# Substitutions in an antibody Fv designed against mRNA interferase

The Fv was modelled over a surface of mRNA interferase formed mostly by loops, together with strand residues and a short piece of helix. All structures and binding effects described here are computed predictions, not experimental findings.

Target sequence: MRRGDLYLVNFEPSTPGEPARTRPAVILTNNIANETLPHLVVAPVTSNVSREYPFDVPLPAGSCGLTESSRVQLNYIRGLNRSRIGRYLGSLTTAQISELDGKLRVHLGLS

Starting Fv: VH: QVQLVQSGAEVKKPGASVKVSCKASGYTFTDYTIHWVRQAPGQGLEWMGYINPKSGITKYNEKFKGKATMTSDTSASTAYMELSSLRSDDTAVYYCARSEYDGQAMDYWGQGTTVTVSS VL: DIVMTQSPSTLSASVGDRVTITCKASQSINWLLAWYQQKPGKAPKLLISDAKNLQSGVPSRFSGSGSGTEFTLTISSLQPDDFATYFCQQYNSLILTFGQGTKLEIK

In silico complex, binder last:
């Protein structure tokens, strides 16, 4: 699995206000860490477009193995064990990764 | 209360076509994927494909590609499956069922529609 | 396609028995497995999702276990209402597949 890949991810158990159940997520950790460490950092993906957070990354329907318009939720990035990573769905395009990187830098206060 | 109500039983001759409807109520139709599953007499369950009503994206089991056509009408909260060039081995009960996200478990099912193909 | 194989095909049991139905996948499906109950003339009913998650309104005597390639549905104390056919279904692939079914009969 590589940075920018989408997988189904098991978020259980969860606490209220956090992502729950099995849902799509984007791998955020660099590829060296992805190959060598037991834990990864992911961002969940939601199809609920009724509320938008400024640092969401839009994913059009039909892209990345998704059947409906979705958003990567950078406000819910989470570290989890690789055993929680399930089915491969697809991968972000270079343009989508560039947008993700820019929004992630701003959200995390990086320059 | 979530409900999927399917159209009534159909008796058809070989070579005909049939269009089965699946009307949803009690939830936001475009928030869930609609699957079609068939069950031949005395047999198990066989997944035929799905449609996402919001995007119109479909996925077919290769076995039914060209046989089944899945559509939806979001203004009527209704999914459809048309079977073409019917043969006697198309005789089965056809279920619609919904799921969250494409390819997940099917939490609510229609009552089934019996299609009988006989000469 | 991922082949789902259930065992046994038919199971005879008495009310009060603990019963176990097994489902084996031809390749890893992680935890992405559902169990359904179907009674004659009725639509299937979802019992368990994600291998272990009991659906709302399903009695607690039903439980699921397993991951990877082997999964188990357990009924801890069989009730008269539990005589039915049970199907597993994987959703690790975009092409969904069911097990062939296990018919649970009264002895």
């Amino acid at each position: 699995m590589r940075r920018g890949d989408l997988y189904l991810v098991n978020f259980e158990p969860s606490t209220p206000g956090e992502p729950a159940r099995t849902r799509p997520a984007v791998i955020l950790t660099n590829n060296i860490a992805n190959e060598t460490l037991p834990h990864l950092v992911v961002a969940p993906v939601t199809s609920n477009v009724s509320r938008e957070y400024p640092f969401d990354v839009p994913l059009p329907a039909g892209s990345c193995g998704l059947t409906e318009s979705s958003r990567v939720q950078l406000n819910y990035i989470r570290g989890l064990n690789r055993s929680r990573i399930g089915r491969y769905l697809g991968s972000l395009t270079t343009a989508q990764i560039s947008e993700l990187d820019g929004k992630l830098r701003v959200h995390l206060g990086l320059s | 209360q979530v409900q999927l109500v399917q159209s009534g039983a159909e008796v058809k001759k070989p070579g005909a076509s049939v269009k089965v409807s699946c009307k949803a109520s009690g939830y936001t139709f475009t928030d869930y994927t609609i699957h079609w599953v068939r069950q031949a007499p005395g047999q198990g369950l066989e997944w035929m494909g799905y449609i996402n009503p919001k995007s119109g994206i479909t996925k077919y089991n290769e076995k039914f590609k060209g046989k089944a056509t899945m559509t939806s009408d979001t203004s009527a909260s209704t999914a459809y499956m048309e079977l073409s060039s019917l043969r006697s081995d198309d005789t089965a009960v056809y279920y619609c069922a919904r799921s969250e996200y494409d390819g997940q478990a099917m939490d609510y099912w229609g009552q089934g529609t019996t299609v009988t193909v006989s000469s | 396609d991922i082949v789902m194989t259930q065992s046994p095909s038919t199971l005879s049991a008495s009310v009060g028995d603990r019963v176990t139905i097994t489902c084996k996948a031809s390749q890893s499906i992680n935890w992405l497995l559902a169990w359904y109950q179907q009674k004659p003339g009725k639509a299937p009913k979802l019992l368990i999702s994600d291998a272990k998650n009991l659906q709302s309104g399903v009695p607690s005597r039903f439980s699921g276990s397993g991951s990877g390639t082997e999964f188990t549905l357990t009924i801890s104390s069989l009730q008269p209402d539990d005589f039915a056919t049970y199907f597993c279904q994987q959703y690790n692939s975009l092409i969904l597949t069911f097990g062939q079914g296990t018919k649970l009969e009264i002895k």

Each mutant was built from, and compared with, the best design at that point, called the reference. Binder residues are marked VH or VL and numbered sequentially along each chain; unmarked residues belong to the target.

## VH Y101→A + VL L94→V

These substitutions shortened side chains in CDR-H3 and CDR-L3. Their original contacts were unknown, as the starting Fv could not be placed reliably. With that design as the baseline, the pair greatly raised predicted affinity, and the mutant became the reference.

VH A101 lay against E68 and made a backbone hydrogen bond to T67, while VL V94 only grazed R87. Removing bulk may have let the loops settle, although neither substitution was tested alone.

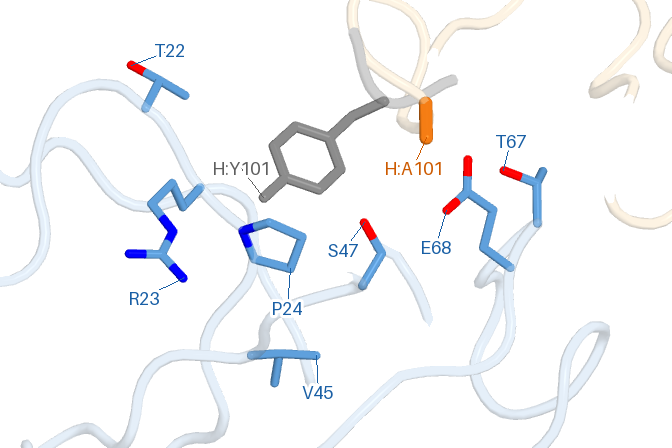
VH Y101→A is shown with the old side chain in gray, the new one in orange and target residues, including T67 and E68, in blue. Throughout, dashed lines are the polar contacts of just the one model drawn; the text follows the consensus of the predictions, so the two can differ.

## VL W31→Q + VL L32→S + VL D50→L

VL W31 had covered V9, N10, R84, I85 and G86, and VL L32 had touched L8, G86 and R87. Both VL W31 and VL D50 had hydrogen-bonded to T22. Predicted binding under these substitutions was severely impaired.

No reliable pose remained, plausibly because broad nonpolar packing and the bonds to T22 were disrupted together.

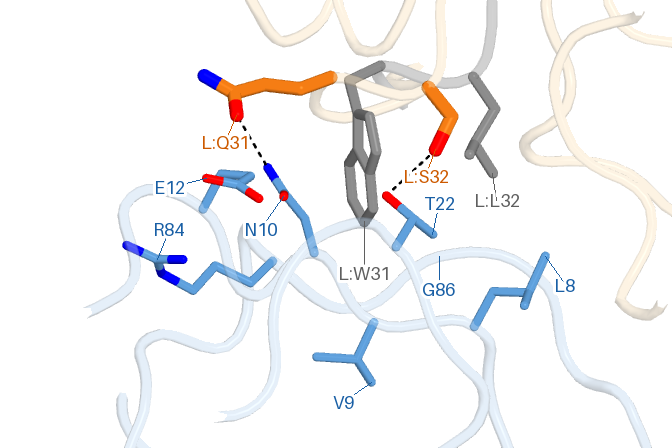
VL W31→Q and VL L32→S are shown beside target L8, V9, N10, T22, R84 and G86.

## VH I57→Y + VH G103→W + VL D50→T

VH I57 had rested on A61 and T67, VH G103 had made a backbone hydrogen bond to R87, and VL D50 had bonded to T22. With all three modified, predicted affinity fell.

VH W103 reached L8, P24 and L66, but VH Y57 lost A61 and VL T50 scarcely met T22. The added aromatic packing apparently did not repay the losses elsewhere.

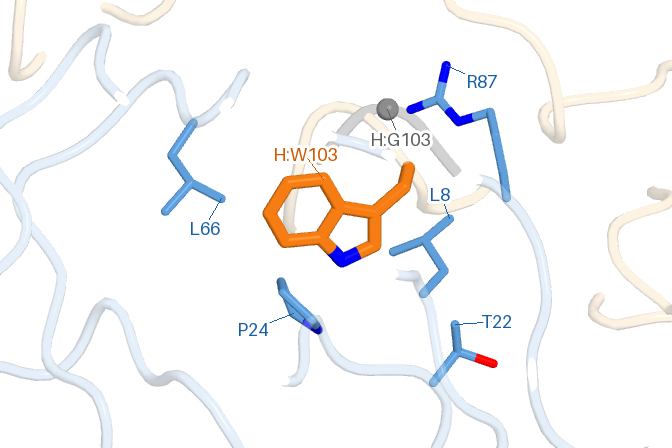
VH G103→W is shown among target L8, T22, P24, L66 and R87.

## VH G103→T

Here the glycine, with its backbone bond to R87, was replaced alone. Bearing this substitution, the Fv was predicted to bind more strongly and became the reference.

VH T103 packed against T22. VH D102 exchanged its backbone bond to R87 for contact with P24, and VH Q104 gained a hydrogen bond to R87. A compact, branched side chain probably filled space that glycine had left empty and repositioned the loop.

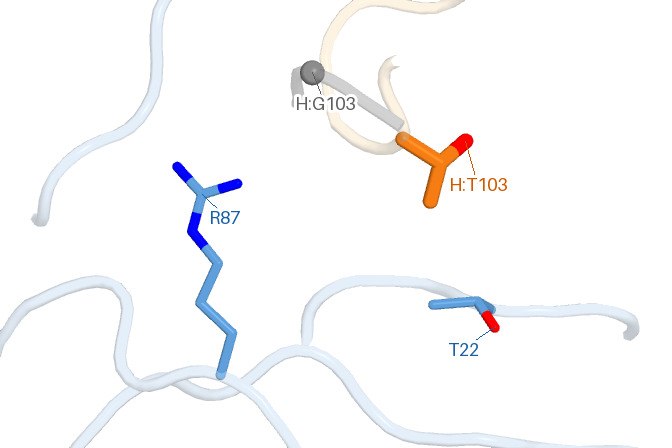
VH G103→T is shown with target T22 and R87.

## VL W31→Y

The tryptophan had spanned V9, N10, T22 and R84 to G86, with a hydrogen bond to T22. The mutant was compared with the reference, and its predicted binding was judged far worse.

The Fv could no longer be placed with confidence. Although aromatic, tyrosine probably could not reproduce the breadth and hydrogen-bond geometry of the indole ring.

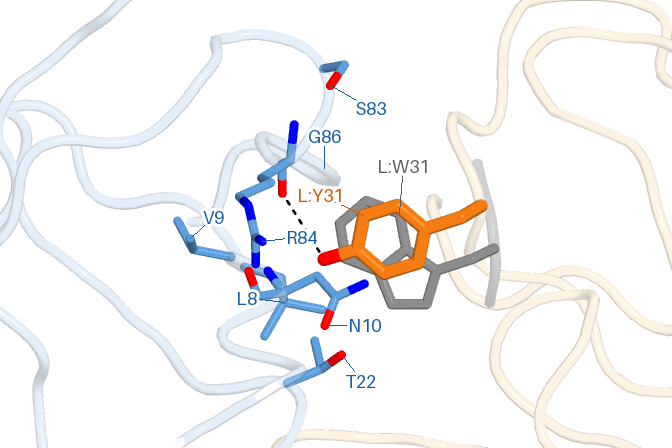
VL W31→Y is shown against target V9, N10, T22, R84 and G86.

## VL N92→W

This CDR-L3 asparagine had only brushed R87. Relative to the reference, tryptophan sharply lowered predicted affinity.

VL W92 gained packing and a backbone hydrogen bond with R87, but VH Q104 lost its bond to that arginine and VL W31 lost contact with V9. The large ring may have disturbed interactions more useful than those it added.

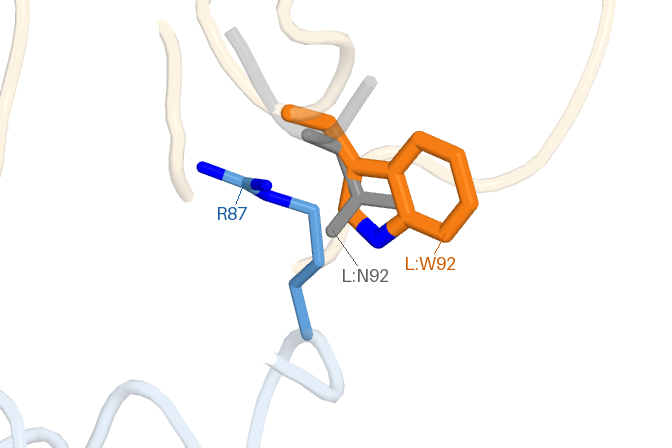
VL N92→W is shown next to target R87.

## VH D102→K + VL Y91→H

VH D102 had lain against P24, and VL Y91 had made a backbone hydrogen bond to R87. Modelled binding under this pair was greatly impaired.

VH K102 still met P24 but brought a positive charge close to R23, while VL H91 retained only marginal contact with R87. Charge repulsion and the missing bond could each have contributed.

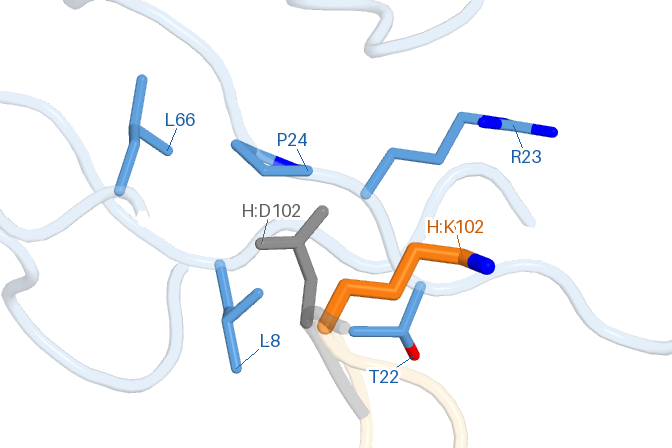
VH D102→K is shown near target T22, R23 and P24.

## VH T30→Y + VH K54→R + VL W31→Y

VH T30 had grazed E68, VH K54 had packed and formed a salt bridge with it, and VL W31 had occupied its patch beside T22. When the Fv was modified at these sites, predicted affinity fell steeply.

No dependable pose emerged. VL W31→Y had done the same alone, so the result revealed little about the VH substitutions.

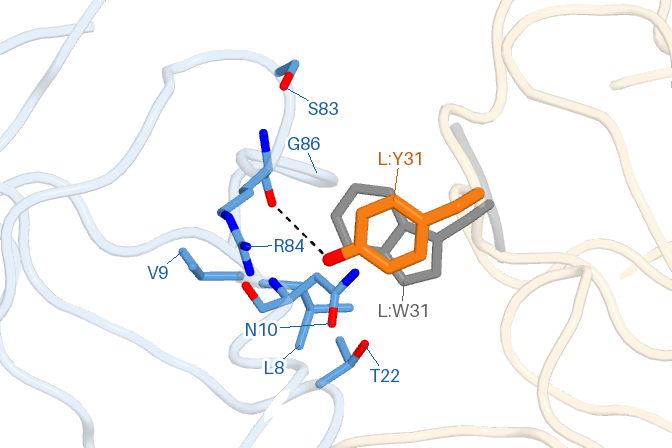
VL W31→Y is shown with target V9, N10, T22, R84 and G86.

## VH Y50→H

This CDR-H2 tyrosine had packed against T67. Bearing histidine instead, the Fv was predicted to bind less strongly.

VH H50 made no persistent contact, and the interactions of VH T103 with T22 and VH Q104 with R87 were lost, as was the packing of VH K54 against E68. The smaller ring probably fell short of T67, loosening the wider fit.

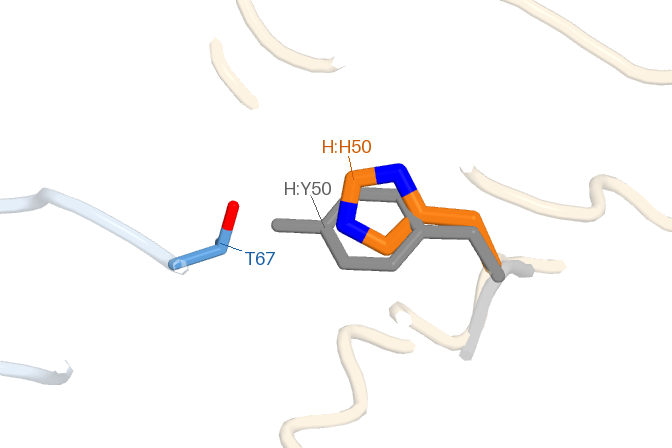
VH Y50→H is shown beside target T67.

## VH N52→Q + VH K54→N + VH S55→Q

VH N52 had packed and hydrogen-bonded with T67 and E68, VH K54 had formed the E68 salt bridge, and VH S55 had bonded to the T67 backbone. Against the reference, the mutant's computed binding was judged far worse.

Its pose was unresolved. The replacements were all polar, which suggested that this loop depended on side-chain length or charge as well as polarity.

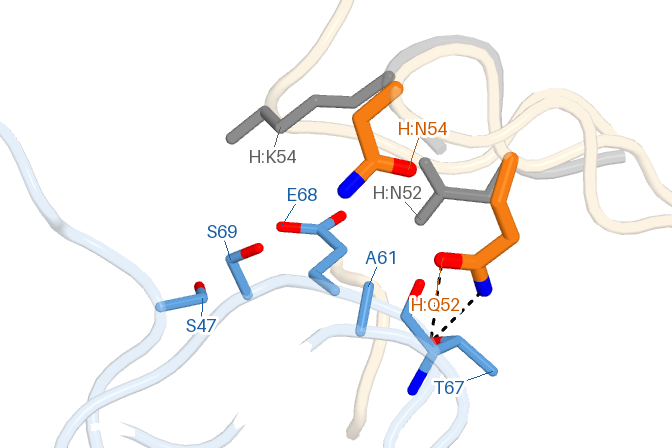
VH N52→Q and VH K54→N are shown near target T67, E68 and S69.

## VH N52→S + VH A101→V + VL L96→V

VH N52 had engaged T67 and E68, VH A101 had touched E68, and VL L96 had made no lasting target contact. Together, the substitutions raised predicted affinity above the baseline, and the mutant became the reference.

VH S52 kept the T67 hydrogen bond and, like VH V101, packed against E68; VL V96 still lacked stable contact. VH K54 lost its salt bridge, but it and VH S55 gained backbone hydrogen bonds with E68. The smaller serine may have allowed a closer approach, although the individual contributions were not separated.

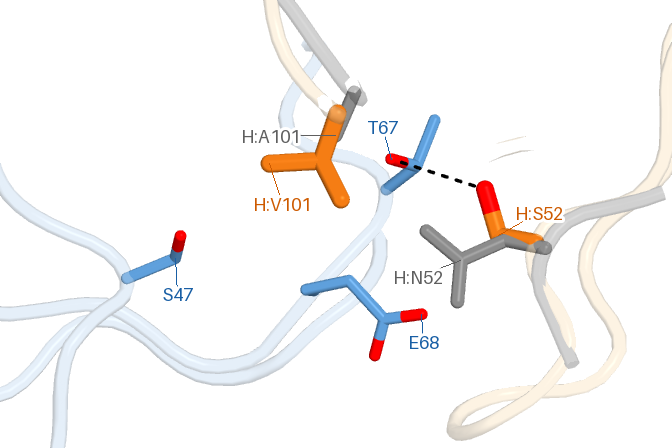
VH N52→S and VH A101→V are shown with target S47, T67 and E68.

## VH V101→Q + VL W31→F

VH V101 had rested on E68, and VL W31 had retained its broad patch and T22 bond. Predicted binding under this pair was impaired.

VH Q101 kept E68 and added a hydrogen bond to S47. VL F31 still met N10, T22, R84 and G86, but lost V9, I85 and the T22 bond. Phenylalanine is smaller and has no side-chain donor, a likely cause of the decline, though the glutamine may also have contributed.

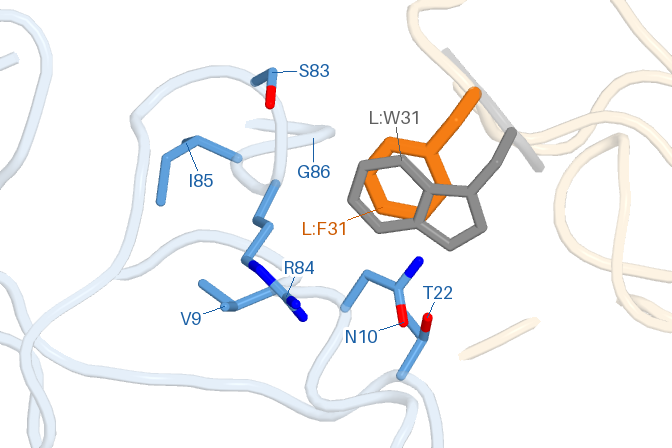
VL W31→F is shown against target V9, N10, T22 and S83 to G86.

## VL S93→Q

This serine had made only glancing contact with R87. With the Fv modified here, predicted affinity held about steady, and the reference was retained.

VL Q93 likewise only skimmed R87, consistent with a peripheral position.

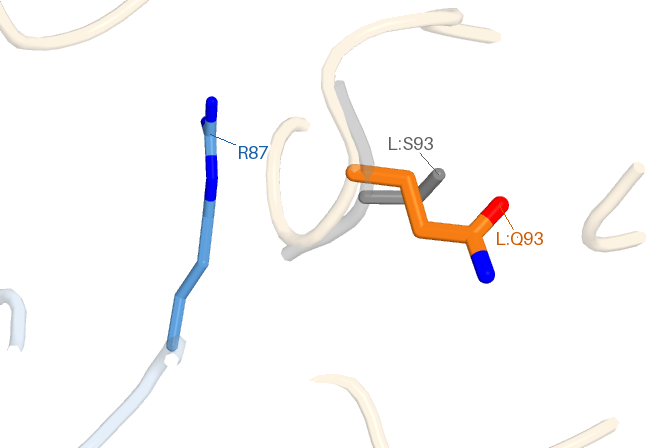
VL S93→Q is shown near target R87.

## VH S52→L + VL N92→D

VH S52 had bonded to T67 and packed against E68, whereas VL N92 had hardly reached R87. Bearing both substitutions, the Fv was predicted to bind much less strongly.

VL D92 gained a backbone bond with R87, and VH L52 kept E68. However, T67 lost its interactions with VH positions 50, 52 and 55. Leucine cannot replace a hydroxyl and may have crowded this loop.

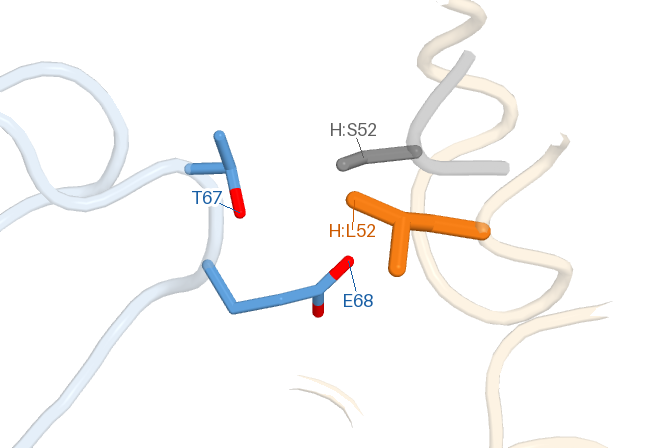
VH S52→L is shown beside target T67 and E68.

## VH S52→F + VH I57→L

VH S52 had contacted T67 and E68, and VH I57 had spanned A61 and T67. Assessed against the reference, the mutant's predicted binding was far worse.

VH F52 packed against T67 and E68 without hydrogen bonding, and VH L57 lost A61. VH Y50 and VH S55 again lost their T67 interactions, and VH D31 approached the similarly charged E68. As with leucine, bulk at VH position 52 probably displaced the loop.

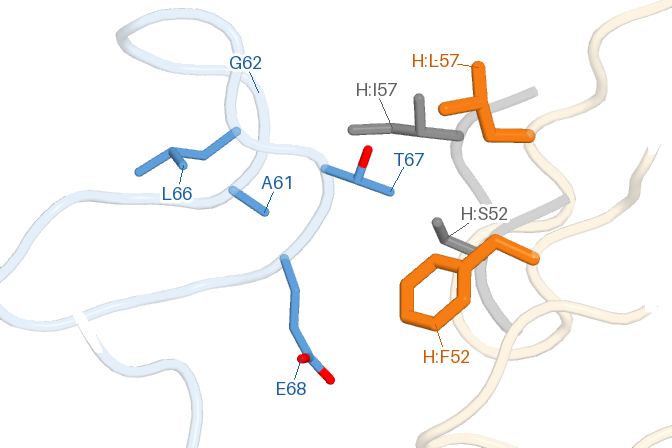
VH S52→F and VH I57→L are shown with target A61, G62, L66, T67 and E68.

## The resulting Fv and the preferences of the target

The best design carried VH N52→S + VH Y101→V + VH G103→T + VL L94→V + VL L96→V. Its predicted binding was far better than that of the starting Fv, and its interface was modelled with moderate confidence.

Final Fv: VH: QVQLVQSGAEVKKPGASVKVSCKASGYTFTDYTIHWVRQAPGQGLEWMGYISPKSGITKYNEKFKGKATMTSDTSASTAYMELSSLRSDDTAVYYCARSEVDTQAMDYWGQGTTVTVSS VL: DIVMTQSPSTLSASVGDRVTITCKASQSINWLLAWYQQKPGKAPKLLISDAKNLQSGVPSRFSGSGSGTEFTLTISSLQPDDFATYFCQQYNSVIVTFGQGTKLEIK

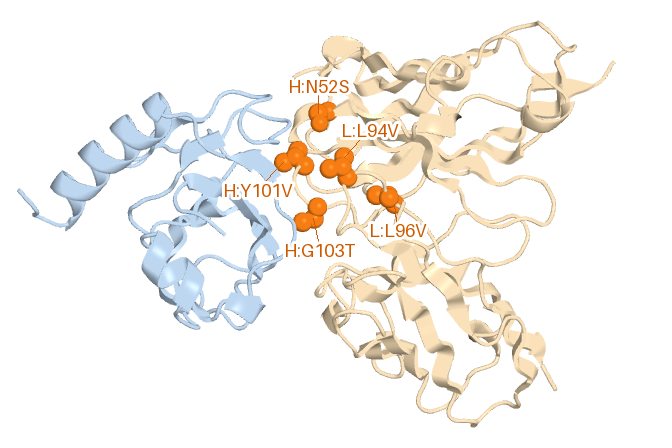
The whole complex is shown with the target in pale blue, the Fv in pale orange and side chains that differ from the start as orange spheres.

The predictions most clearly favored tryptophan at VL 31, covering V9, N10 and R84 to G86 while bonding to T22. Nearby, the best design retained nonpolar VL L32 against L8 and VL D50 as a hydrogen-bond partner for T22.

At T67 and E68, they favored tyrosine at VH 50 and small polar residues at VH 52 and VH 55, with packing from VH K54, VH I57 and a compact VH V101; of these, only the tyrosine was tested alone. In CDR-H3, threonine was preferred at VH 103, against L8 and T22. VH E100 formed a salt bridge with R21, while VH Q104 and VL Y91 hydrogen-bonded with R87.

The predictions argued against smaller rings at VL 31 or VH 50 and tryptophan at VL 92. Combined substitutions also pointed against bulk at VH 52 and positive charge at VH 102, near R23. Added contacts generally did not help when larger side chains disturbed the existing fit.